# A nanobody against the acetolactate synthase small subunit

Our target is the acetolactate synthase small subunit from Coriobacteriia.

Target sequence: MDKVLSVENFTLSIIVANRAGALSRVTGLFSRRGYNIDTLTVSPMVEDVTMSRIIMTSSGDEATRKQIIKQLDKLFDVKEVKLI

Starting nanobody: DVQLVESGGGLVQAGGSLGLSCAASGTTYKIFMPGWYRQAPGKQREMVATSYSDGTLYYADSAKGRFTISRDNAKNTVYLQMNSLKPEDTAVYYCNYLFNIGGGEYTLYWGQGTQVTVSS

Predicted starting complex, target first:
């Protein structure tokens, strides 16, 4: 039987500069490209309050997940993107 | 406890209009980035309109020119005015809010959805 590659849930940890518009640019990437955001939280990093960590759950196939990470890495506000 | 409640959905003929609202209650947090999404049967949820923190508005191509997002911060309420409705606009419409919960922390909340049905 043939199987269609299913949508999978995944979680990203995104470290961003804590500057005006940074969060909007991250979430706007998802909105503009039609990617789903299931949960999202943002907290300042204890080690460096000029940076914040975004924990986001989303869904998509492997190609979508890789594209999301690639696009996030291109944002000048984003220091790090990790799949967790 | 924070609650997002959509209202204004219903049945409308093609070419008609509907106004949706999404009220946040149970919080003194201010709306940071409200958005409207929809999910049609058999499809994934898609963005319809988002209001960014700087006031910039973004619309999906399918909504441009027909839909308008607005907000009333005093009422903690976000609206979606939908004009020139088409049968393909039939979906469950959800609002979400990204709330600034203080101390530089933000959290996303989703509403329960309201059905919009557009008959031909």
């Amino acid at each position: 039987m043939d199987k269609v590659l299913s949508v999978e849930n995944f979680t990203l940890s995104i470290i961003v500069a804590n500057r005006a518009g940074a969060l909007s640019r991250v979430t706007g990437l998802f909105s503009r490209r039609g990617y789903n955001i299931d949960t999202l939280t943002v907290s300042p990093m204890v080690e460096d309050v000029t940076m914040s960590r975004i924990i986001m759950t989303s869904s998509g196939d492997e190609a979508t997940r890789k594209q999301i990470i690639k696009q996030l890495d291109k944002l000048f506000d984003v220091k790090e993107v990790k799949l967790i | 406890d924070v609650q997002l409640v959509e209202s204004g959905g219903g049945l409308v003929q093609a070419g008609g209009s509907l106004g949706l609202s999404c009220a946040a209650s149970g919080t003194t947090y201010k709306i940071f980035m409200p958005g409207w999404y929809r999910q049609a049967p058999g499809k994934q949820r898609e963005m319809v309109a988002t209001s960014y923190s700087d006031g910039t508005l973004y619309y999906a191509d399918s909504a441009k020119g027909r839909f308008t997002i607005s907000r009333d911060n005093a009422k903690n309420t976000v609206y979606l005015q939908m004009n020139s409705l088409k049968p393909e606009d039939t979906a469950v419409y959800y609002c979400n809010y990204l709330f600034n919960i203080g101390g530089g922390e933000y959290t996303l909340y989703w509403g329960q959805g309201t059905q919009v049905t557009v008959s031909s």

All the structures and binding outcomes here are computed predictions, and none has been measured.

## The target's helix and strand, from CDR2 and CDR3

Let's begin with the swap Y58Q, numbering straight along each chain rather than by an antibody scheme. The binder's Y58 sits in CDR2, where it lies against target R32 and hydrogen bonds to that residue's backbone. We compare each mutant with the parent, the best design so far, which for now is the starting nanobody.

This mutant scores below the parent, and it has no reliable predicted placement on the target. Glutamine can still make hydrogen bonds, so what is missing may be the broad ring that rests against the arginine.

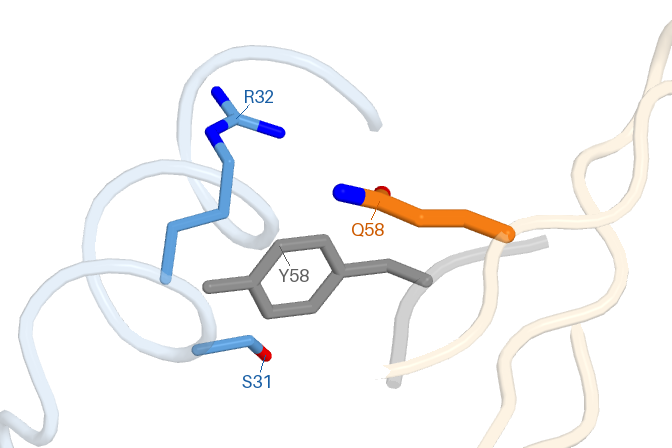
Y58Q beside target S31 and R32, with the old side chain in gray, the new one in orange and the target's residues in blue. Throughout, dashed lines are the polar contacts of just the one model drawn; the discussion ignores those that don't recur across predictions.

Now to CDR3, and L98V. The binder's L98 touches both L23 on the target's helix and L40 on its strand. The mutant scores below the parent, with a complex too uncertain to read contacts from. Valine is just as nonpolar in character, but it is shorter and branches next to the backbone, so it plausibly falls short of those leucines.

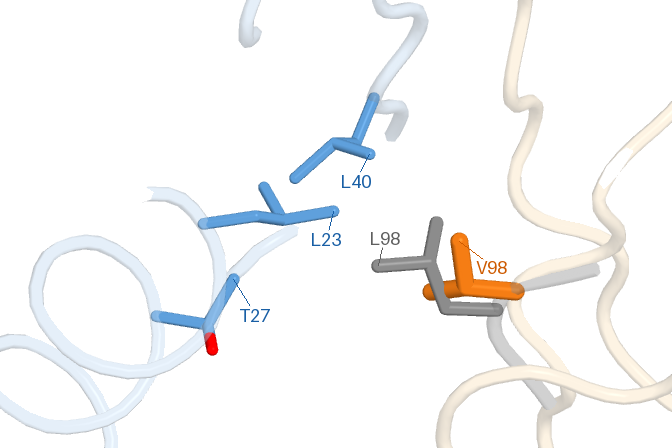
L98V with target L23, T27 and L40.

Back in CDR2, Y58W puts a larger ring in place of the tyrosine that meets target R32. It scores about level with the parent, so we keep the tyrosine. The tryptophan still lies against R32, but the hydrogen bond goes, as does the contact between binder Y52 and target G28. Taken with the glutamine result, this suggests that an aromatic surface matters more here than the hydroxyl.

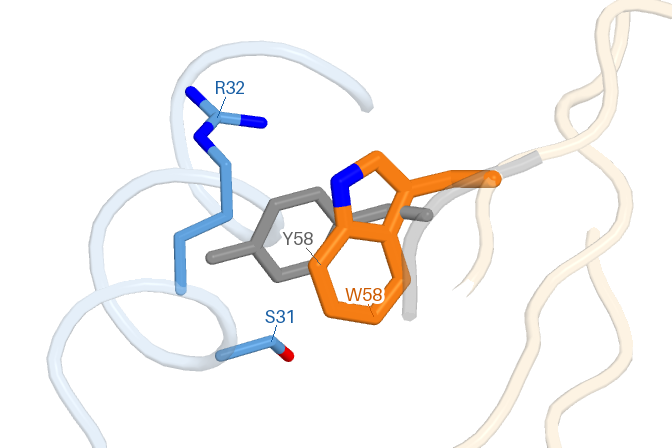
Y58W with target S31 and R32.

Next is Y106D, in CDR3. The binder's Y106 rests on target L23 and V42, and its backbone hydrogen bonds to the backbone of V42. With aspartate, the design scores below the parent and has no dependable binding position. The likely trouble is that a large ring gives way to a short, charged group, which is costly to bury against two hydrophobic residues.

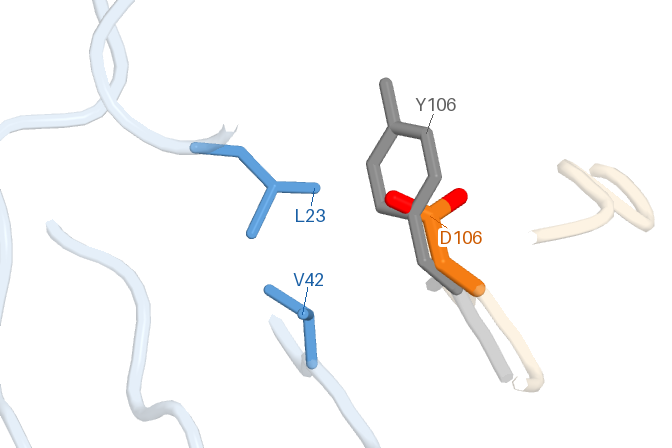
Y106D, laid onto the parent's pose, with target L23 and V42.

What about L98Y? Here a ring replaces the binder leucine that spans target L23 and L40. This mutant scores far below the parent. We get no trustworthy complex to inspect, but a reasonable guess is that tyrosine, rigid and polar at its tip, is too bulky for the space.

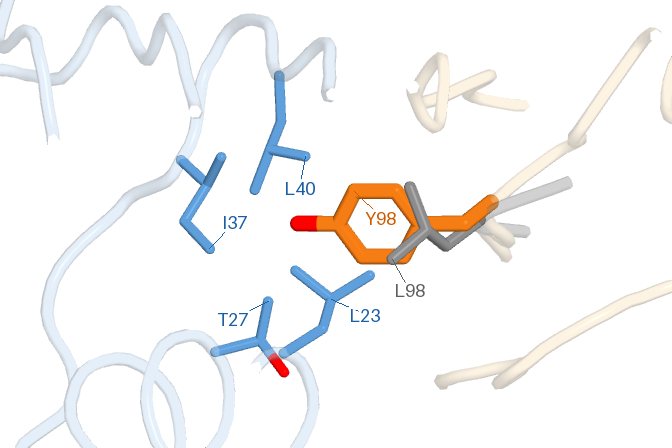
L98Y, laid onto the parent's pose, with target L23, T27, I37 and L40.

L98M offers those same two target leucines a flexible, unbranched neighbor. It scores below the parent, and its placement is again uncertain. So a smaller side chain, a larger one and a more flexible one all trail leucine. We can infer that this site is sensitive to shape, and that being hydrophobic is not enough.

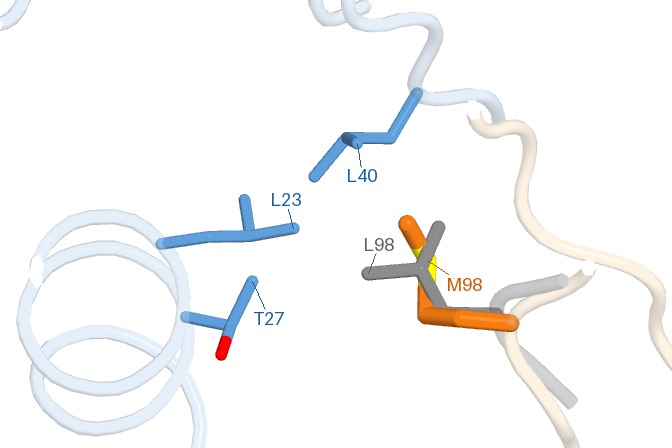
L98M with target L23, T27 and L40.

## Around target L23, S24 and L40

We move to CDR1 for F32M. In the parent, the binder's F32 presses its ring against target L23. The mutant scores far below the parent, and the prediction settles on no clear arrangement. Methionine keeps the position nonpolar, so the loss probably reflects the flat, rigid shape of phenylalanine, which may both cover L23 and brace its own loop.

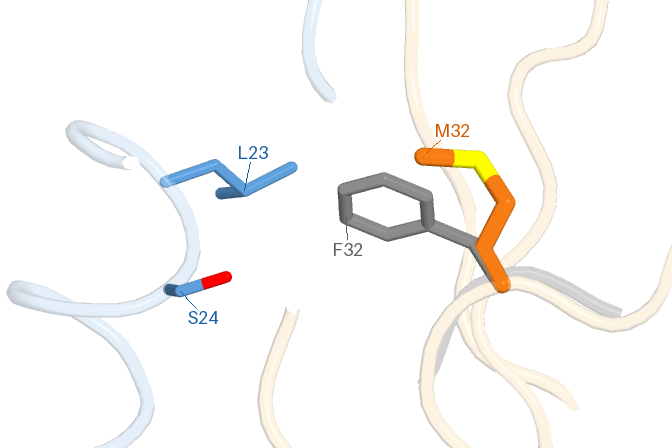
F32M, laid onto the parent's pose, with target L23 and S24.

In CDR3, L108Y changes a binder residue that meets target L40 through both side-chain contact and a hydrogen bond between backbones. The result scores far below the parent, with no reliable set of new contacts. Tyrosine has the same backbone groups to offer, so the side chain is the suspect: a ring may crowd a place where the two chains run close together.

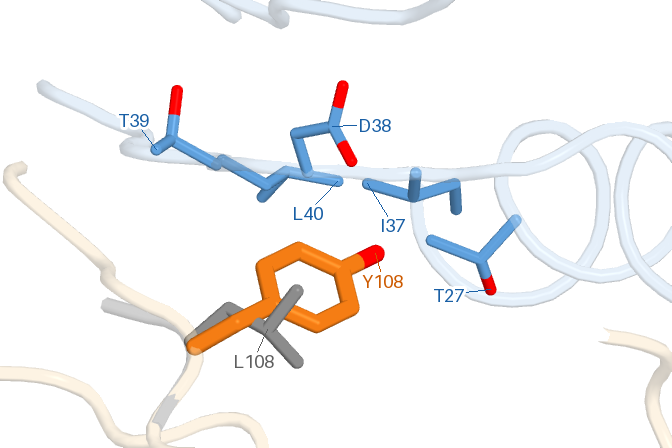
L108Y, laid onto the parent's pose, with target T27, I37, D38, T39 and L40.

S53A, in CDR2, removes the hydroxyl from a binder serine that hydrogen bonds to target S24. Mutant and parent score about the same, and the swap is not kept. Alanine only grazes S24. That hydrogen bond seems to be worth little, as often happens when water can serve either partner equally well.

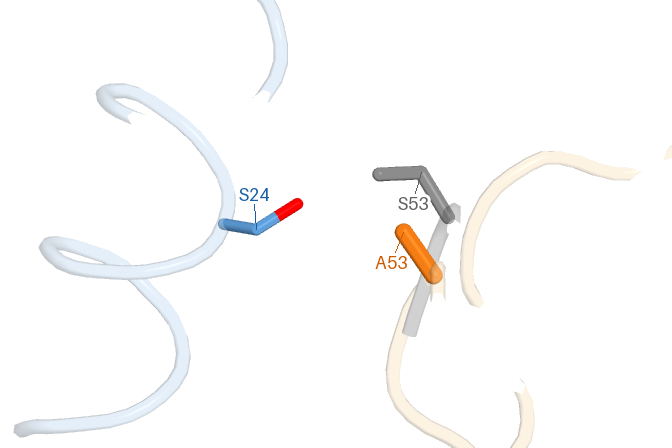
S53A with target S24.

## The strand-facing side of CDR3, and the end of CDR1

Now consider T107Q. The binder's T107 lies in CDR3 and only brushes target L40 and T41. This mutant scores far above the parent, so it becomes the new parent and we carry Q107 forward.

The glutamine itself still makes only light contact with L40 and T41. The gains appear elsewhere: the binder's framework Q44 now meets target V7, and its CDR2 residue T50 touches and hydrogen bonds to target S31. Perhaps the swap lets the whole nanobody seat itself a little differently, but the local contacts do not explain so large a gain.

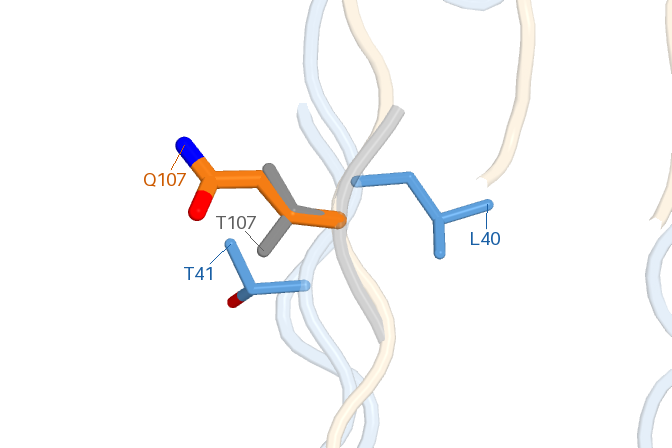
T107Q with target L40 and T41.

On this new parent comes Y106F, which takes the hydroxyl off the binder ring that covers target L23 and V42. It scores below the parent. Phenylalanine keeps both of those contacts and the backbone hydrogen bond to V42, while over in CDR2 the binder's Y52 loses a hydrogen bond to target T27. A small shift in seating could be responsible, though nothing in the contacts at position 106 accounts for the drop.

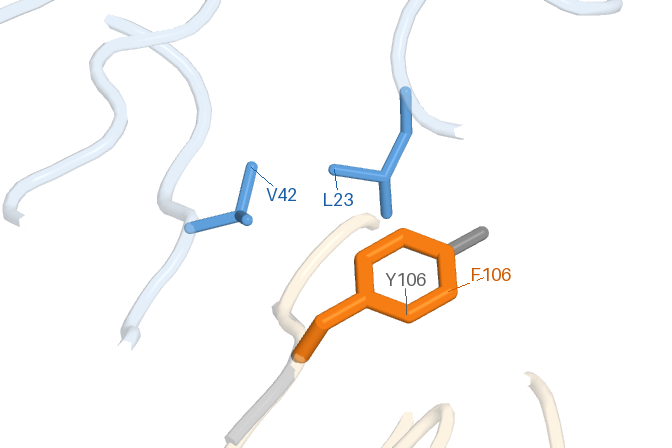
Y106F in the T107Q background, with target L23 and V42.

P34A changes a residue in the binder's CDR1 that has no consistent contact with the target. The mutant scores above the parent and takes its place, so we now carry both T107Q and P34A.

Alanine makes no consistent contact either. In fact, binder M33 loses its contact with target T27, binder Y58 its hydrogen bond to target R32, and binder L98 its contact with target L23. Those losses do not explain an improvement. Proline restricts the backbone and lacks an amide hydrogen, so one possibility is that alanine better suits the nanobody's own fold.

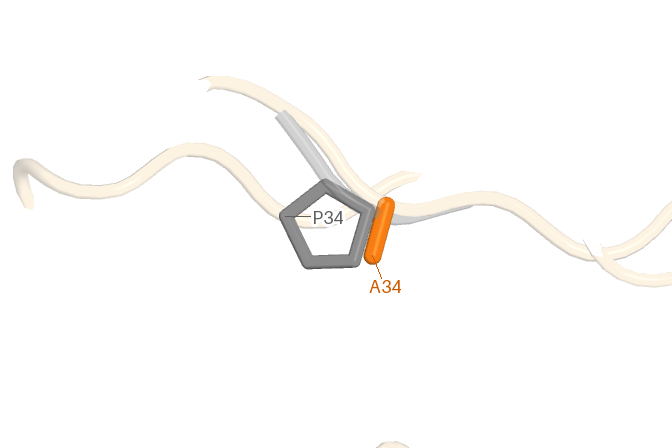
P34A, with no target residue near enough to be drawn.

With A34 in place, we see Y106F again. As before, the binder's tyrosine lies on target L23 and V42 and pairs with the V42 backbone. This time the mutant scores about level with the parent, and the tyrosine stays. Phenylalanine preserves all those interactions. The ring therefore looks like the main requirement, while the cost of removing the hydroxyl seems to depend on the rest of the binder.

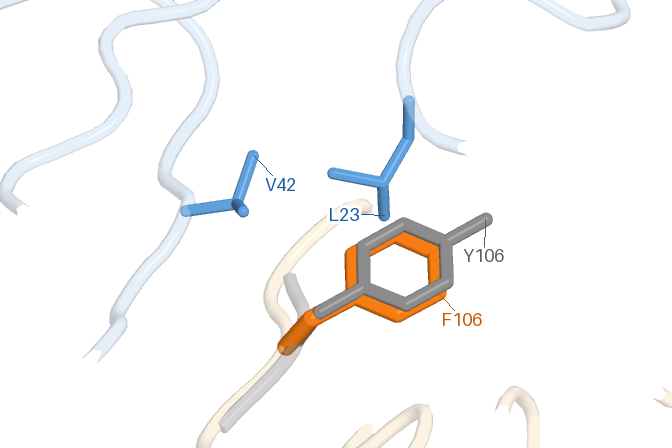
Y106F in the T107Q and P34A background, with target L23 and V42.

Two residues along is L108W. In the current parent, the binder's L108 nestles against target T39 and L40 and has its backbone hydrogen bond to L40. With tryptophan, the design scores far below the parent.

The backbone bond survives, and the new ring touches target I37 and L40 but leaves T39. Binder L98 regains target L23, while binder M47 parts from target G34 and binder Q107 from target T41. Both aromatic swaps at position 108 fare badly, which suggests that extra bulk here disturbs the fit of the surrounding interface.

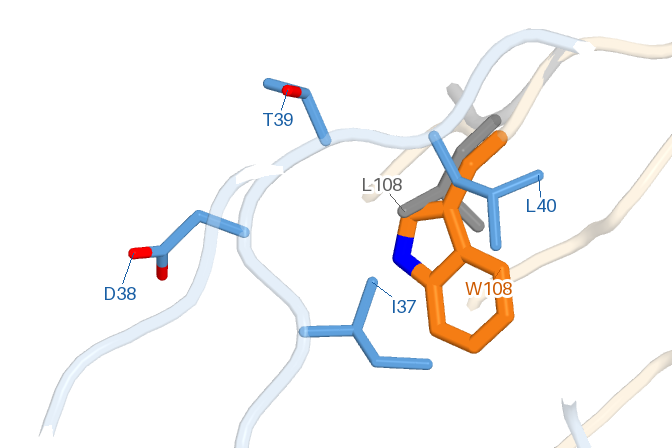
L108W with target I37, D38, T39 and L40.

G103M adds a long side chain to a glycine in the binder's CDR3 that just skims target P44. It scores neither clearly above nor below the parent, and we leave it behind. Methionine also just skims P44. The position apparently has room for a side chain but offers it little to hold on to.

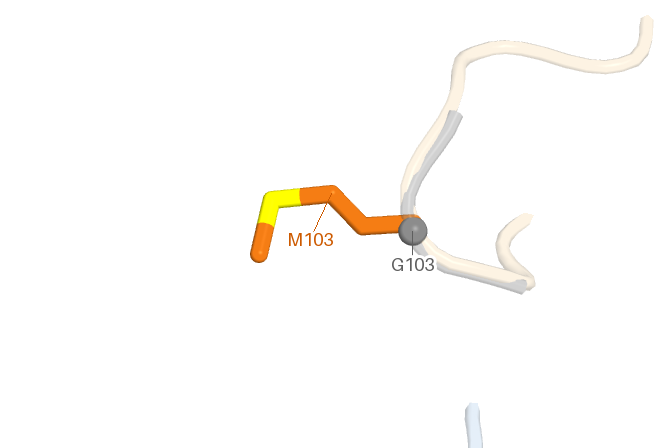
G103M, with no target residue near enough to be drawn.

## CDR2 against the helix

Y52L takes us back to CDR2. The binder's Y52 lies against target T27, hydrogen bonds to the backbones of target T27 and G28, and also hydrogen bonds to the side chains of target T27 and S31. The mutant scores above the parent, and the swap is kept.

Leucine makes none of those hydrogen bonds and only lightly touches target S24, T27 and G28. Meanwhile, binder M33 recovers its contact with T27. The smaller side chain may let M33 settle against the helix, and the tyrosine's hydrogen bonds may have done little more than repay the cost of shedding water.

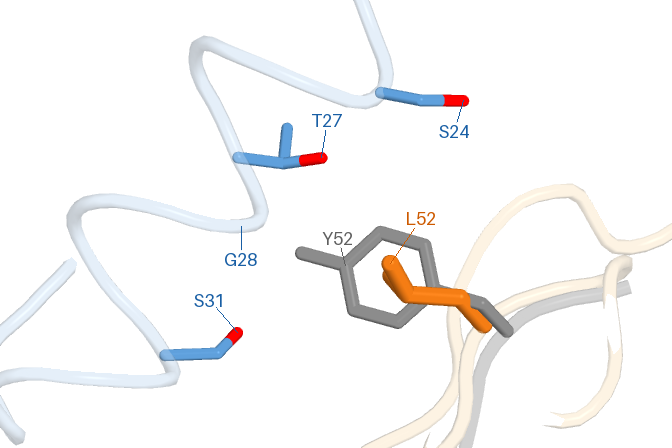
Y52L with target S24, T27, G28 and S31.

## The interface as a whole

That mutant is our best design overall. It carries P34A, Y52L and T107Q, it scores far above the starting nanobody, and its interface is predicted with confidence.

Final nanobody: DVQLVESGGGLVQAGGSLGLSCAASGTTYKIFMAGWYRQAPGKQREMVATSLSDGTLYYADSAKGRFTISRDNAKNTVYLQMNSLKPEDTAVYYCNYLFNIGGGEYQLYWGQGTQVTVSS

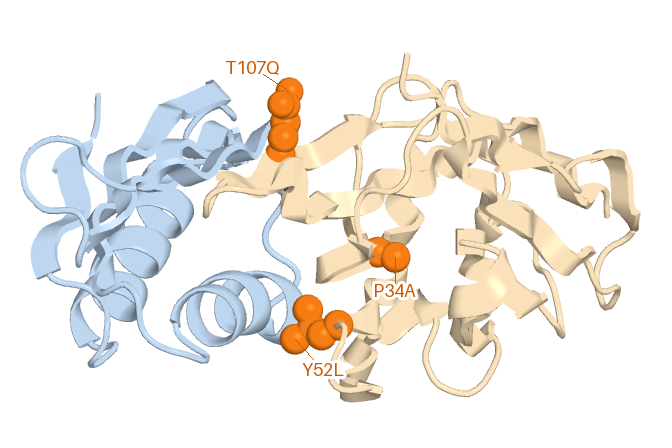
The whole final complex, with the target in pale blue, the binder in pale orange and the side chains that differ from the start as orange spheres.

So what does this target want from a binder? The predictions favor a closely fitted hydrophobic cover for target L23, L40 and V42. On the binder, that means phenylalanine at 32, leucines at 98 and 108, and an aromatic ring at 106, with the backbones of 106 and 108 hydrogen bonded along the target's strand. They also favor a ring at binder position 58, against target R32. The binder's R45 forms a salt bridge with target D38 and its W110 bonds to the D38 backbone, but no swap tests either.

Around that core, the predictions prefer glutamine to threonine at binder position 107, alanine to proline at 34, and leucine to tyrosine at 52, apparently through effects on the wider fit. Side-chain hydrogen bonds from binder positions 52, 53 and 58 look dispensable, and methionine at 103 adds nothing evident.

For predicted binding, the binder changes to avoid are bulky rings at 98 or 108, a shorter or more flexible stand-in for L98, a small charged residue at 106, and the loss of the ring at 32 or 58.